The target is UPF0201 protein IPdc08_01048, from Archaea: MKISLKAVIYPTENSEKVSKAVKNIFPDLKLEVEKRKGYSVIKGKAKEIKALEKLYKMLRKEKILDTARNALMRTKQEDKVFFTINKQAAYVGRLNFSVESTLGAIEVEIEDGNIDVFIDWLAPETFEGKEI

The starting binder is a nanobody, numbered sequentially along its chain: QVQLVESGGGLVRPGGSLRLSCAASGSVPVFLRMGWYRQAPGKQRELVARIFYYINADYADSVKGRFTISRDNAKNAVYLQMNSLKPEDTAVYYCNAFEGSSGRTEYWGQGTQVTVSS

The predicted pose of the binder on its target:
Amino acid sequence: MKISLKAVIYPTENSEKVSKAVKNIFPDLKLEVEKRKGYSVIKGKAKEIKALEKLYKMLRKEKILDTARNALMRTKQEDKVFFTINKQAAYVGRLNFSVESTLGAIEVEIEDGNIDVFIDWLAPETFEGKEI
Amino acid sequence: QVQLVESGGGLVRPGGSLRLSCAASGSVPVFLRMGWYRQAPGKQRELVARIFYYINADYADSVKGRFTISRDNAKNAVYLQMNSLKPEDTAVYYCNAFEGSSGRTEYWGQGTQVTVSS
């Protein structure tokens, strides 16, 4: 399993606030900031499922499993999925999989040899409001 | 065809321990989760513990701290270590496995009796 995260920090944004947005969803992810000309990029990498534990719990608490599954299924390739999380929502501790933002998003890529099992683990189908 | 085979049941005194094992055989898919259910006479079958492919686990409140579920993905096996057993734990214990949404197939073992009695 390989977990990769990226979020752009635009000049009009506060680096500490963008970092907090990421940490609210991925508290166990080690983050590095790369400076670029005119902006910065937060990056994170992990090889273990523990980095996704908070996300797993938040999806169930906020009852958005169907939305998350749709987002994963739209981007699924052989052994990868990709999804985006709204920075502003994440800053206040909420999950929003909106792809629309002039300030970009928290971009996440998951690579796993059993990608279908991963999708079913993270965002299972539901029936009558309960996960299958 | 998949078969789940349980072992390790038996008779034990209160406070004792047992270890249940279950192995899948046949054309075994990757299981999203495996677990243990139990059914006492006159009661509905209930979840005891389940463990996902990524090793996170859920436990019934009545067994938390006493039972430990573990899984060997390479062997397609699941284990239940049962400590501090009580008479209330007396039941038939069933192994369960689920392929997930892709396969949607759920498999059950035949059950193994666990009896906790003086």
């Amino acid at each position: 399993m390989k977990i990769s995260l990226k979020a752009v920090i635009y000049p009009t944004e506060n680096s500490e606030k963008v970092s907090k947005a990421v940490k609210n969803i991925f508290p166990d992810l080690k983050l590095e900031v790369e400076k670029r000309k005119g902006y910065s990029v937060i990056k994170g990498k992990a090889k273990e499922i523990k980095a996704l534990e908070k996300l797993y719990k938040m999806l169930r608490k906020e009852k958005i499993l169907d939305t998350a599954r749709n987002a994963l299924m739209r981007t699924k390739q052989e052994d990868k999925v990709f999804f985006t999380i709204n920075k502003q929502a994440a800053y206040v501790g909420r999950l929003n999989f909106s792809v629309e933002s002039t300030l970009g998003a928290i971009e996440v890529e998951i690579e796993d040899g059993n990608i279908d099992v991963f999708i079913d683990w993270l965002a299972p189908e539901t029936f009558e409001g309960k996960e299958i | 065809q998949v078969q789940l085979v349980e072992s390790g049941g038996g008779l034990v005194r209160p406070g004792g321990s047992l270890r249940l094992s279950c192995a899948a055989s046949g054309s075994v898919p990757v299981f999203l989760r495996m677990g243990w259910y139990r059914q006492a006479p006159g009661k509905q079958r209930e979840l005891v513990a389940r463990i996902f492919y990524y090793i996170n686990a859920d436990y019934a409140d009545s067994v938390k701290g006493r039972f430990t579920i573990s899984r060997d993905n390479a062997k397609n096996a699941v284990y239940l270590q049962m400590n501090s057993l009580k008479p209330e734990d007396t039941a038939v214990y069933y192994c369960n496995a689920f392929e997930g949404s892709s396969g949607r197939t759920e498999y059950w073992g035949q059950g193994t009796q666990v009896t906790v009695s003086s």

The site combines a helical surface, including target Ile49, Val117, Phe118 and Trp121, with loops bearing acidic residues. The binder initially touches it through Val30 and Leu32 in CDR1, Phe52, Tyr53, Tyr54 and Asn56 in CDR2, and Phe98, Ser101 and Arg104 in CDR3. Every structure and outcome here is computed, not measured. Each candidate is compared with the reference, the best design so far.

Is binding to the target worse or better with p.Tyr54Phe/p.Asn56Phe/p.Ser102Lys?

Prediction: Much worse. Binder Tyr54 rests against target Met1, Ile49, Val117, Phe118 and Trp121, hydrogen-bonding to Asp112 and the Phe118 backbone. Phenylalanine keeps the hydrophobic contacts but has no hydroxyl for bonding. Binder Phe56 likewise gives up a hydrogen bond to target Trp121, while Lys102 only grazes the surface. The lost polar contacts plausibly explain the drop.

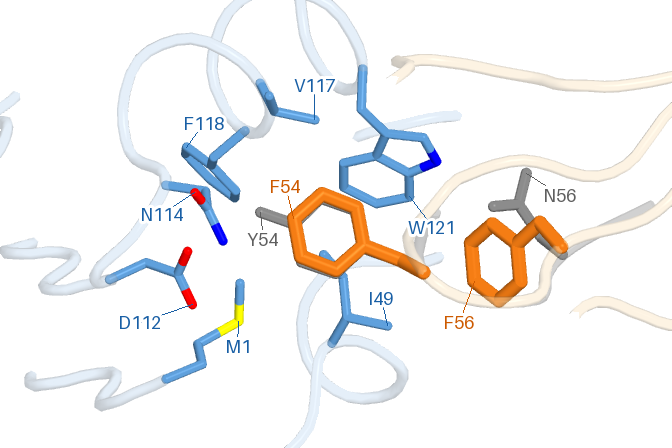
Binder p.Tyr54Phe/p.Asn56Phe near target Asp112, Phe118 and Trp121, with old side chains gray, new ones orange and target residues blue. These views use one predicted model apiece and draw its polar contacts as dashes; the text counts only contacts that most of the models share.

Would the p.Tyr54Leu/p.Gly100Arg variant bind better or worse than the reference?

Prediction: Far worse. No reliable bound arrangement emerges. Leucine removes the ring and hydroxyl at binder position 54, and arginine adds bulk where glycine just brushes target Asp120. Either could be responsible.

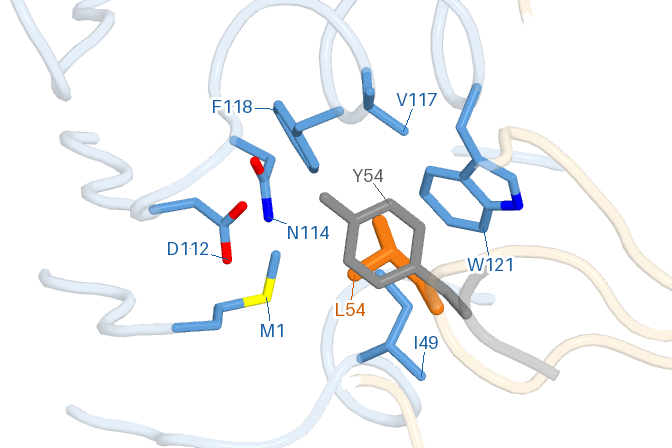
Binder p.Tyr54Leu with target Ile49, Asp112 and Phe118.

Does p.Tyr53Ser/p.Gly100Asn make this nanobody a weaker binder?

Prediction: Yes, much weaker. The complex cannot be placed with confidence. Binder Tyr53 covers target Val117 and hydrogen-bonds to Asn114, a reach serine probably lacks, although replacing the flexible Gly100 may also disturb CDR3.

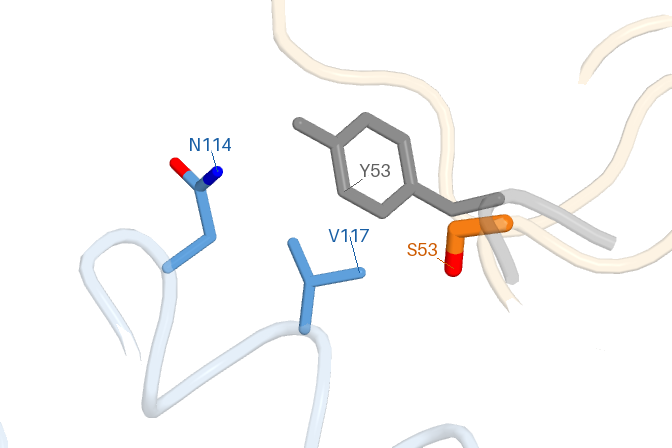
Binder p.Tyr53Ser, laid onto the earlier design's pose, with target Asn114 and Val117.

Is binding enhanced by p.Tyr54Leu/p.Ser102Ala?

Prediction: No, greatly diminished. Binder Leu54 still touches target Ile49, Phe118 and Trp121, but loses Met1, Val117 and the hydrogen bonds. Binder Tyr53 picks up a bond to target Asp112, apparently without compensating. Since Ala102 skims target Asp120 just as serine does, position 54 is the likelier cause.

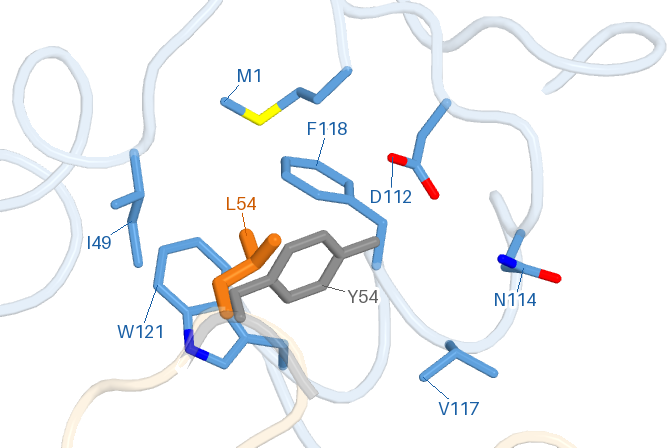
Binder p.Tyr54Leu with target Met1, Ile49, Phe118 and Trp121.

Imagine a binder differing from the reference only by p.Phe52Tyr/p.Tyr53Trp/p.Ser101Asn. How would its affinity compare?

Prediction: Higher affinity. Binder Tyr52 stays against target Trp121, and Trp53 still covers Val117, though without the bond to Asn114. Binder Asn101 keeps its backbone bond to target Asp120, now also leans on that residue, and adds a hydrogen bond to the Glu125 backbone. The longer amide may secure CDR3, but its share cannot be separated. All three substitutions carry forward.

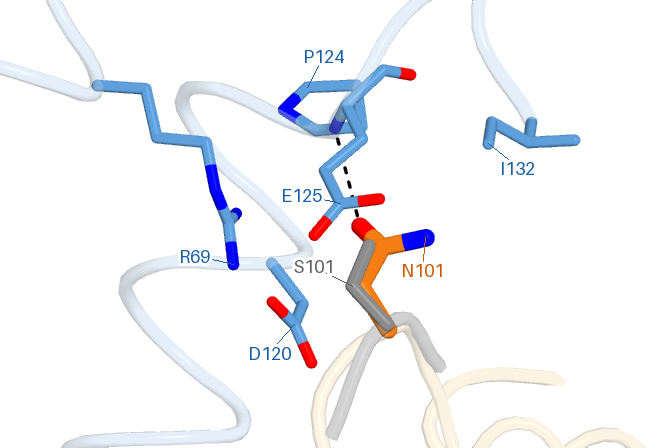
Binder p.Ser101Asn with target Asp120, Pro124 and Glu125.

Is binding worse or better with p.Val30Ser/p.Tyr52Val/p.Asn56Trp?

Prediction: Much worse. No convincing complex forms in the model. In the reference, binder Val30 meets target Asn114 and Val117, while Tyr52 and Asn56 flank target Trp121. Shrinking one flank and replacing the other's amide with a bulky ring may spoil that fit.

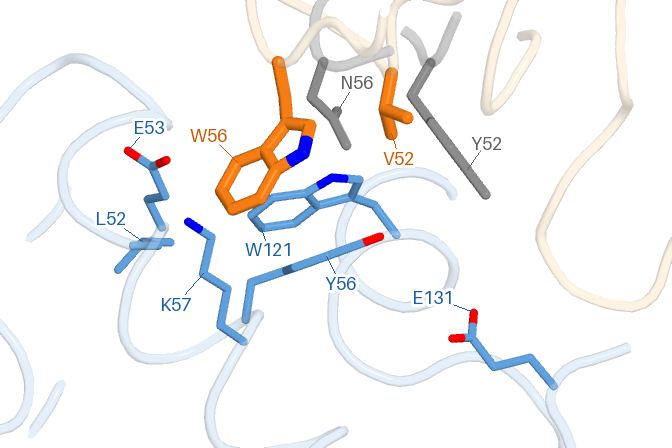
Binder p.Tyr52Val/p.Asn56Trp with target Tyr56, Trp121 and Glu131.

Would p.Tyr54Trp/p.Ser102Ala bind better or worse than the reference?

Prediction: Far worse. Binder Trp54 touches the same target residues as tyrosine but no longer hydrogen-bonds to Asp112 or Phe118. Binder position 102 also loses its backbone bond to target Asp120, and a new bond from binder Asn56 to target Tyr56 does not rescue the design. Filling the pocket seems insufficient.

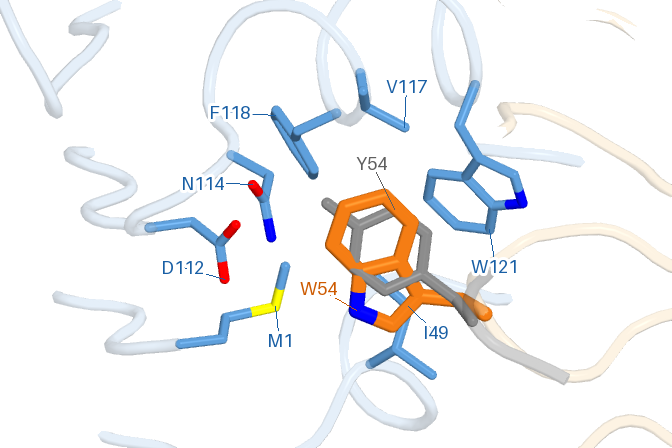
Binder p.Tyr54Trp with target Asp112, Phe118 and Trp121.

Does p.Leu32Ser/p.Trp53Lys weaken binding?

Prediction: Yes, severely. The binder's position becomes uncertain. Its Leu32 normally lies against target Asp120 and Trp121, and its Trp53 against Val117. A small polar group and a charged chain are probably poor covers for this largely hydrophobic stretch.

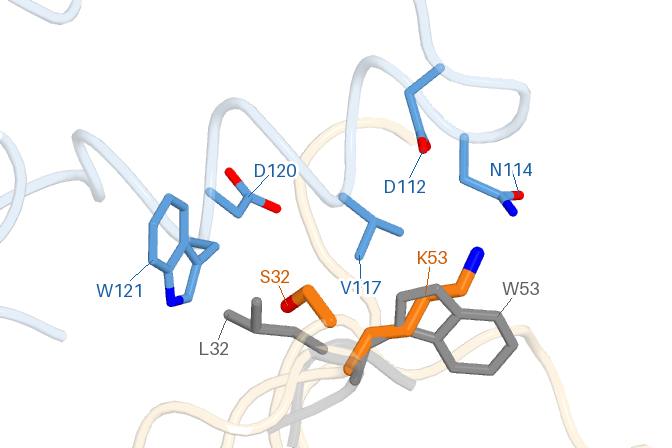
Binder p.Leu32Ser/p.Trp53Lys with target Val117, Asp120 and Trp121.

Is binding enhanced by p.Trp53Tyr/p.Phe98Leu/p.Asn101Ser?

Prediction: No, sharply diminished. Binder Tyr53 regains its bond to target Asn114, but Ser101 retains only the backbone bond to Asp120, letting go of Glu125. Binder Leu98 hardly reaches target Ile132, which phenylalanine contacts. A looser CDR3 is a reasonable explanation.

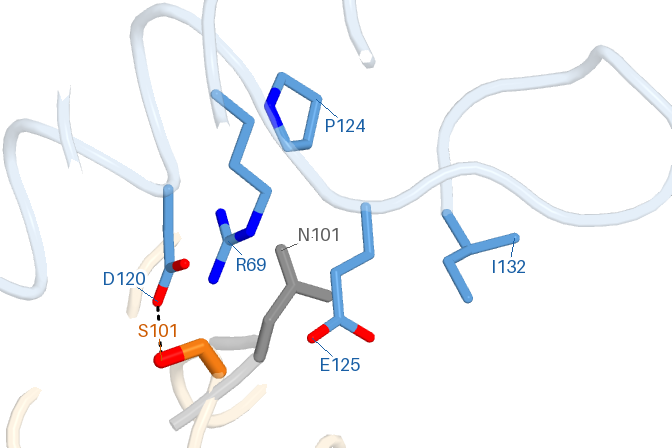
Binder p.Asn101Ser with target Asp120, Glu125 and Ile132.

Suppose the only differences are p.Leu32Arg/p.Asn56Arg/p.Arg104Leu. How would affinity compare?

Prediction: Much lower affinity. The model settles on no dependable placement. Long, charged side chains replace two of the binder's partners for target Trp121, and Leu104 cannot form arginine's salt bridge with target Glu125. Any of these could contribute.

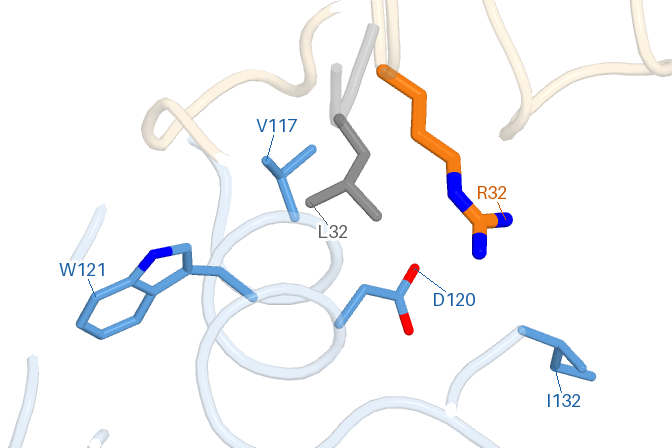
Binder p.Leu32Arg with target Val117, Asp120 and Trp121.

Is binding worse or better with p.Leu32Trp/p.Tyr52Phe/p.Tyr54Phe?

Prediction: Much worse. There is no trustworthy complex to inspect. Binder Phe52 is accommodated in the starting design, so suspicion falls on crowding by Trp32 beside target Trp121, or on the missing hydroxyl at binder position 54.

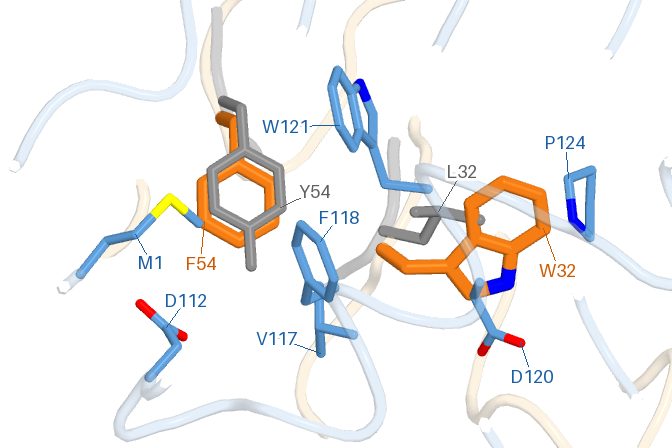
Binder p.Leu32Trp/p.Tyr54Phe with target Asp112, Asp120 and Trp121.

Would p.Asn101Tyr/p.Ser102Arg bind better or worse than the reference?

Prediction: Better. Binder Tyr101 spreads across target Arg69, Asp120, Pro124, Glu125 and Ile132, keeping the backbone bond to Asp120 and exchanging the bond to the Glu125 backbone for one to that of Ile132. Binder Arg102 trades serine's backbone bond for a salt bridge with target Asp116. Target Glu131 also gains a salt bridge from binder Arg33 and a hydrogen bond from Tyr52. Broader coverage and complementary charge probably both help, and both substitutions carry forward.

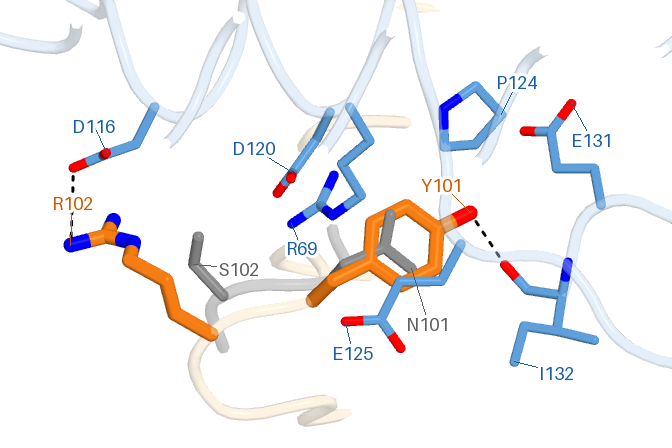
Binder p.Asn101Tyr/p.Ser102Arg with target Arg69, Asp116, Pro124 and Ile132.

Does p.Val30Ser/p.Tyr52Ile/p.Arg102Gly make the nanobody a weaker binder?

Prediction: Yes, far weaker. Its placement is no longer credible. Binder Ile52 cannot supply tyrosine's hydrogen bond to target Glu131, Gly102 has no charge for Asp116, and Ser30 offers Val117 less hydrophobic surface. These losses may compound.

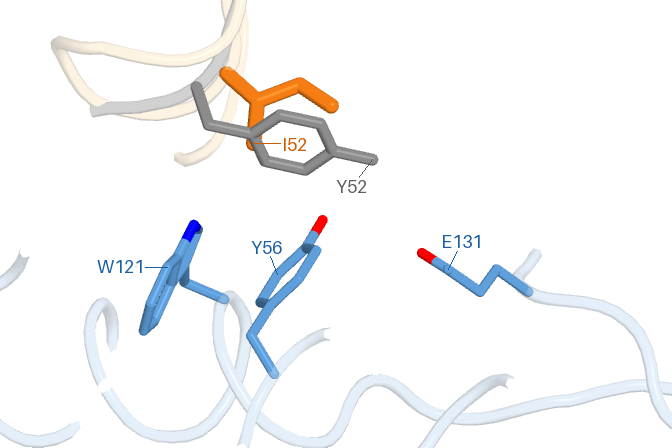
Binder p.Tyr52Ile with target Tyr56, Trp121 and Glu131.

Is binding enhanced by p.Arg50Lys/p.Tyr54Arg?

Prediction: No, greatly diminished. Binder Arg54 forms a salt bridge with target Asp112 but keeps only Ile49 among its hydrophobic neighbors. Binder Lys50 fails to maintain arginine's salt bridge with target Glu131, and the Arg33 bridge disappears too. Favorable charge appears unable to offset these losses, even with binder Trp53 adding contacts.

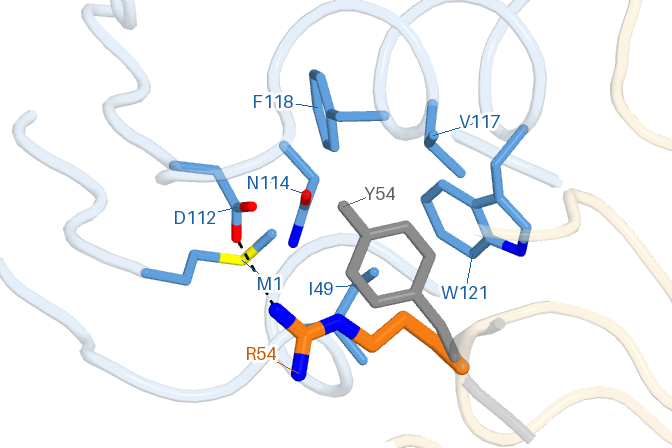
Binder p.Tyr54Arg with target Ile49, Asp112 and Trp121.

Picture the reference with p.Leu32Ile/p.Gly100Gln/p.Tyr101Arg. How would its affinity compare?

Prediction: Much lower affinity. Binder Ile32 preserves leucine's contacts, and Gln100 reaches target Asp120, Pro124 and Glu125. Binder Arg101 pairs with target Asp116 and Asp120, but leaves Ile132 and approaches the positive Arg69 and Lys76. Binder Arg33 and Tyr52 also lose their bonds to target Glu131. Repulsion and a weakened hold on the target's tail may outweigh the new salt bridges.

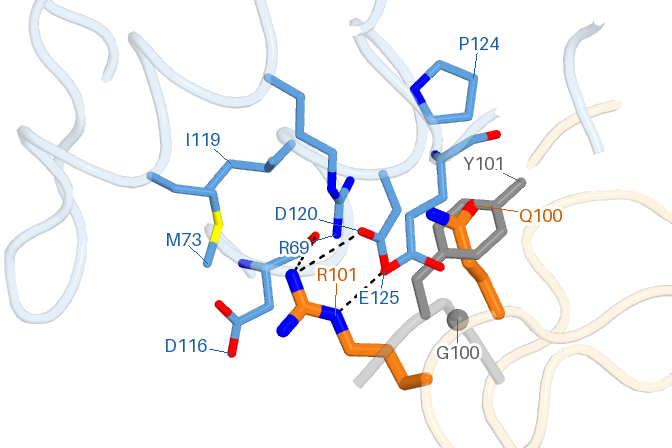
Binder p.Gly100Gln/p.Tyr101Arg with target Arg69, Asp116 and Asp120.

Is binding worse or better with p.Val30His/p.Tyr54Phe?

Prediction: Much worse. Binder His30 gains a hydrogen bond to target Asn114 but gives up Val117. Binder Phe54 keeps its hydrophobic neighbors while losing the bond to target Asp112. The hydroxyl again looks important, though histidine may share the blame.

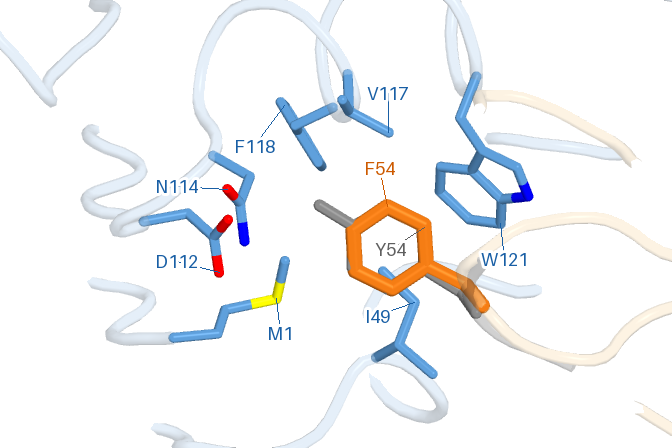
Binder p.Tyr54Phe with target Asp112, Val117 and Phe118.

Would p.Tyr52Ser/p.Asn56Ser/p.Tyr101Arg bind better or worse than the reference?

Prediction: Far worse. Binder Ser52 loses target Glu131 and scarcely meets Trp121. Binder Ser56 still hydrogen-bonds to Trp121 but no longer rests on it or bonds to target Tyr56. Binder Arg101 again pairs with target Asp116, sits near Lys76 and abandons Ile132. Lost coverage on both loops is the likely cost.

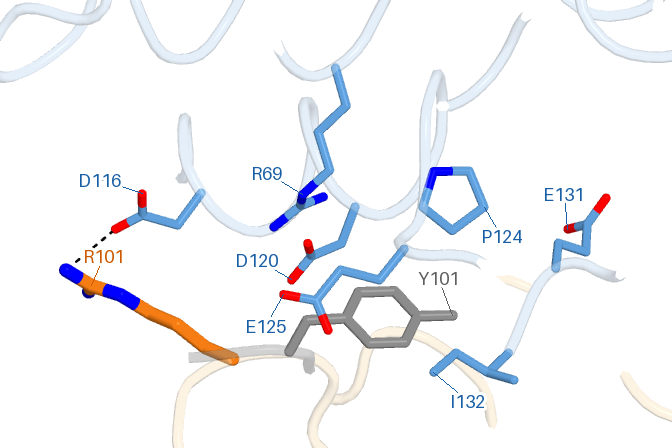
Binder p.Tyr101Arg with target Arg69, Asp116 and Ile132.

Does p.Tyr101Phe/p.Arg104Asn weaken binding?

Prediction: Yes, weaker. Binder Phe101 keeps most of tyrosine's footprint, losing target Arg69 and the bond to the Ile132 backbone. Binder Asn104 drops the salt bridge to target Glu125, and the bridge from binder Arg33 to target Glu131 also goes. The retained ring may explain why this decline is milder.

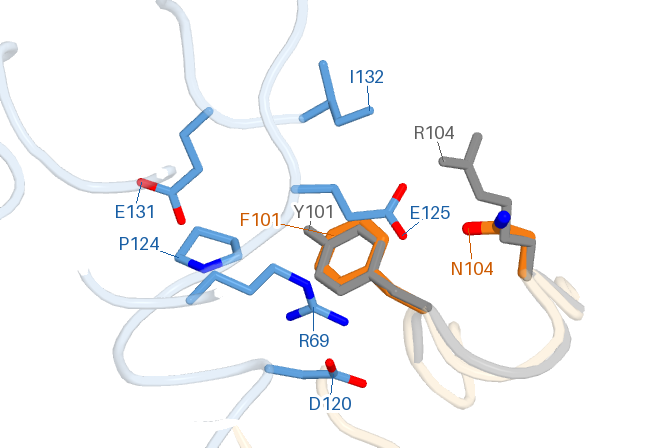
Binder p.Tyr101Phe/p.Arg104Asn with target Arg69, Glu125 and Ile132.

The best design overall carries p.Phe52Tyr/p.Tyr53Trp/p.Ser101Tyr/p.Ser102Arg. It is predicted to bind far better than the starting nanobody, with a confidently modelled interface.

Its sequence is: QVQLVESGGGLVRPGGSLRLSCAASGSVPVFLRMGWYRQAPGKQRELVARIYWYINADYADSVKGRFTISRDNAKNAVYLQMNSLKPEDTAVYYCNAFEGYRGRTEYWGQGTQVTVSS

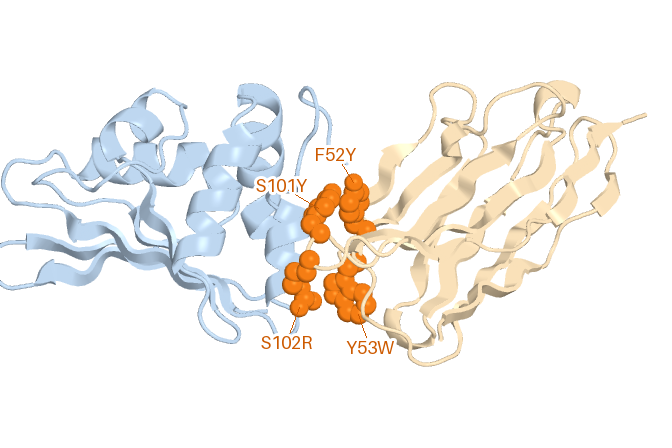
The final complex, with the target pale blue, the binder pale orange and side chains differing from the start as orange spheres.

What does this target want from a binder? Every candidate combines substitutions, so individual preferences remain inferences. The predictions favor tyrosine at binder position 54, with its ring among target Met1, Ile49, Val117, Phe118 and Trp121 and its hydroxyl toward Asp112. Every candidate replacing it fares far worse. Around it, they favor binder Val30 and an aromatic residue at 53 over target Val117, with Leu32, Tyr52 and Asn56 enclosing target Trp121.

At the target's tail, they favor tyrosine at binder position 101, spanning Arg69 and Pro124 and bonding to the Ile132 backbone. The surrounding acids suit binder arginines: 33 and 50 for target Glu131, 102 for Asp116, and 104 for Glu125.

The predictions argue against shrinking the aromatic residues, removing the tyrosine hydroxyls, or making position 32 polar or much bulkier. They also discourage putting positive charge just anywhere, since arginine at binder position 54 or 101 finds an acidic partner but surrenders the broad contact that tyrosine provides.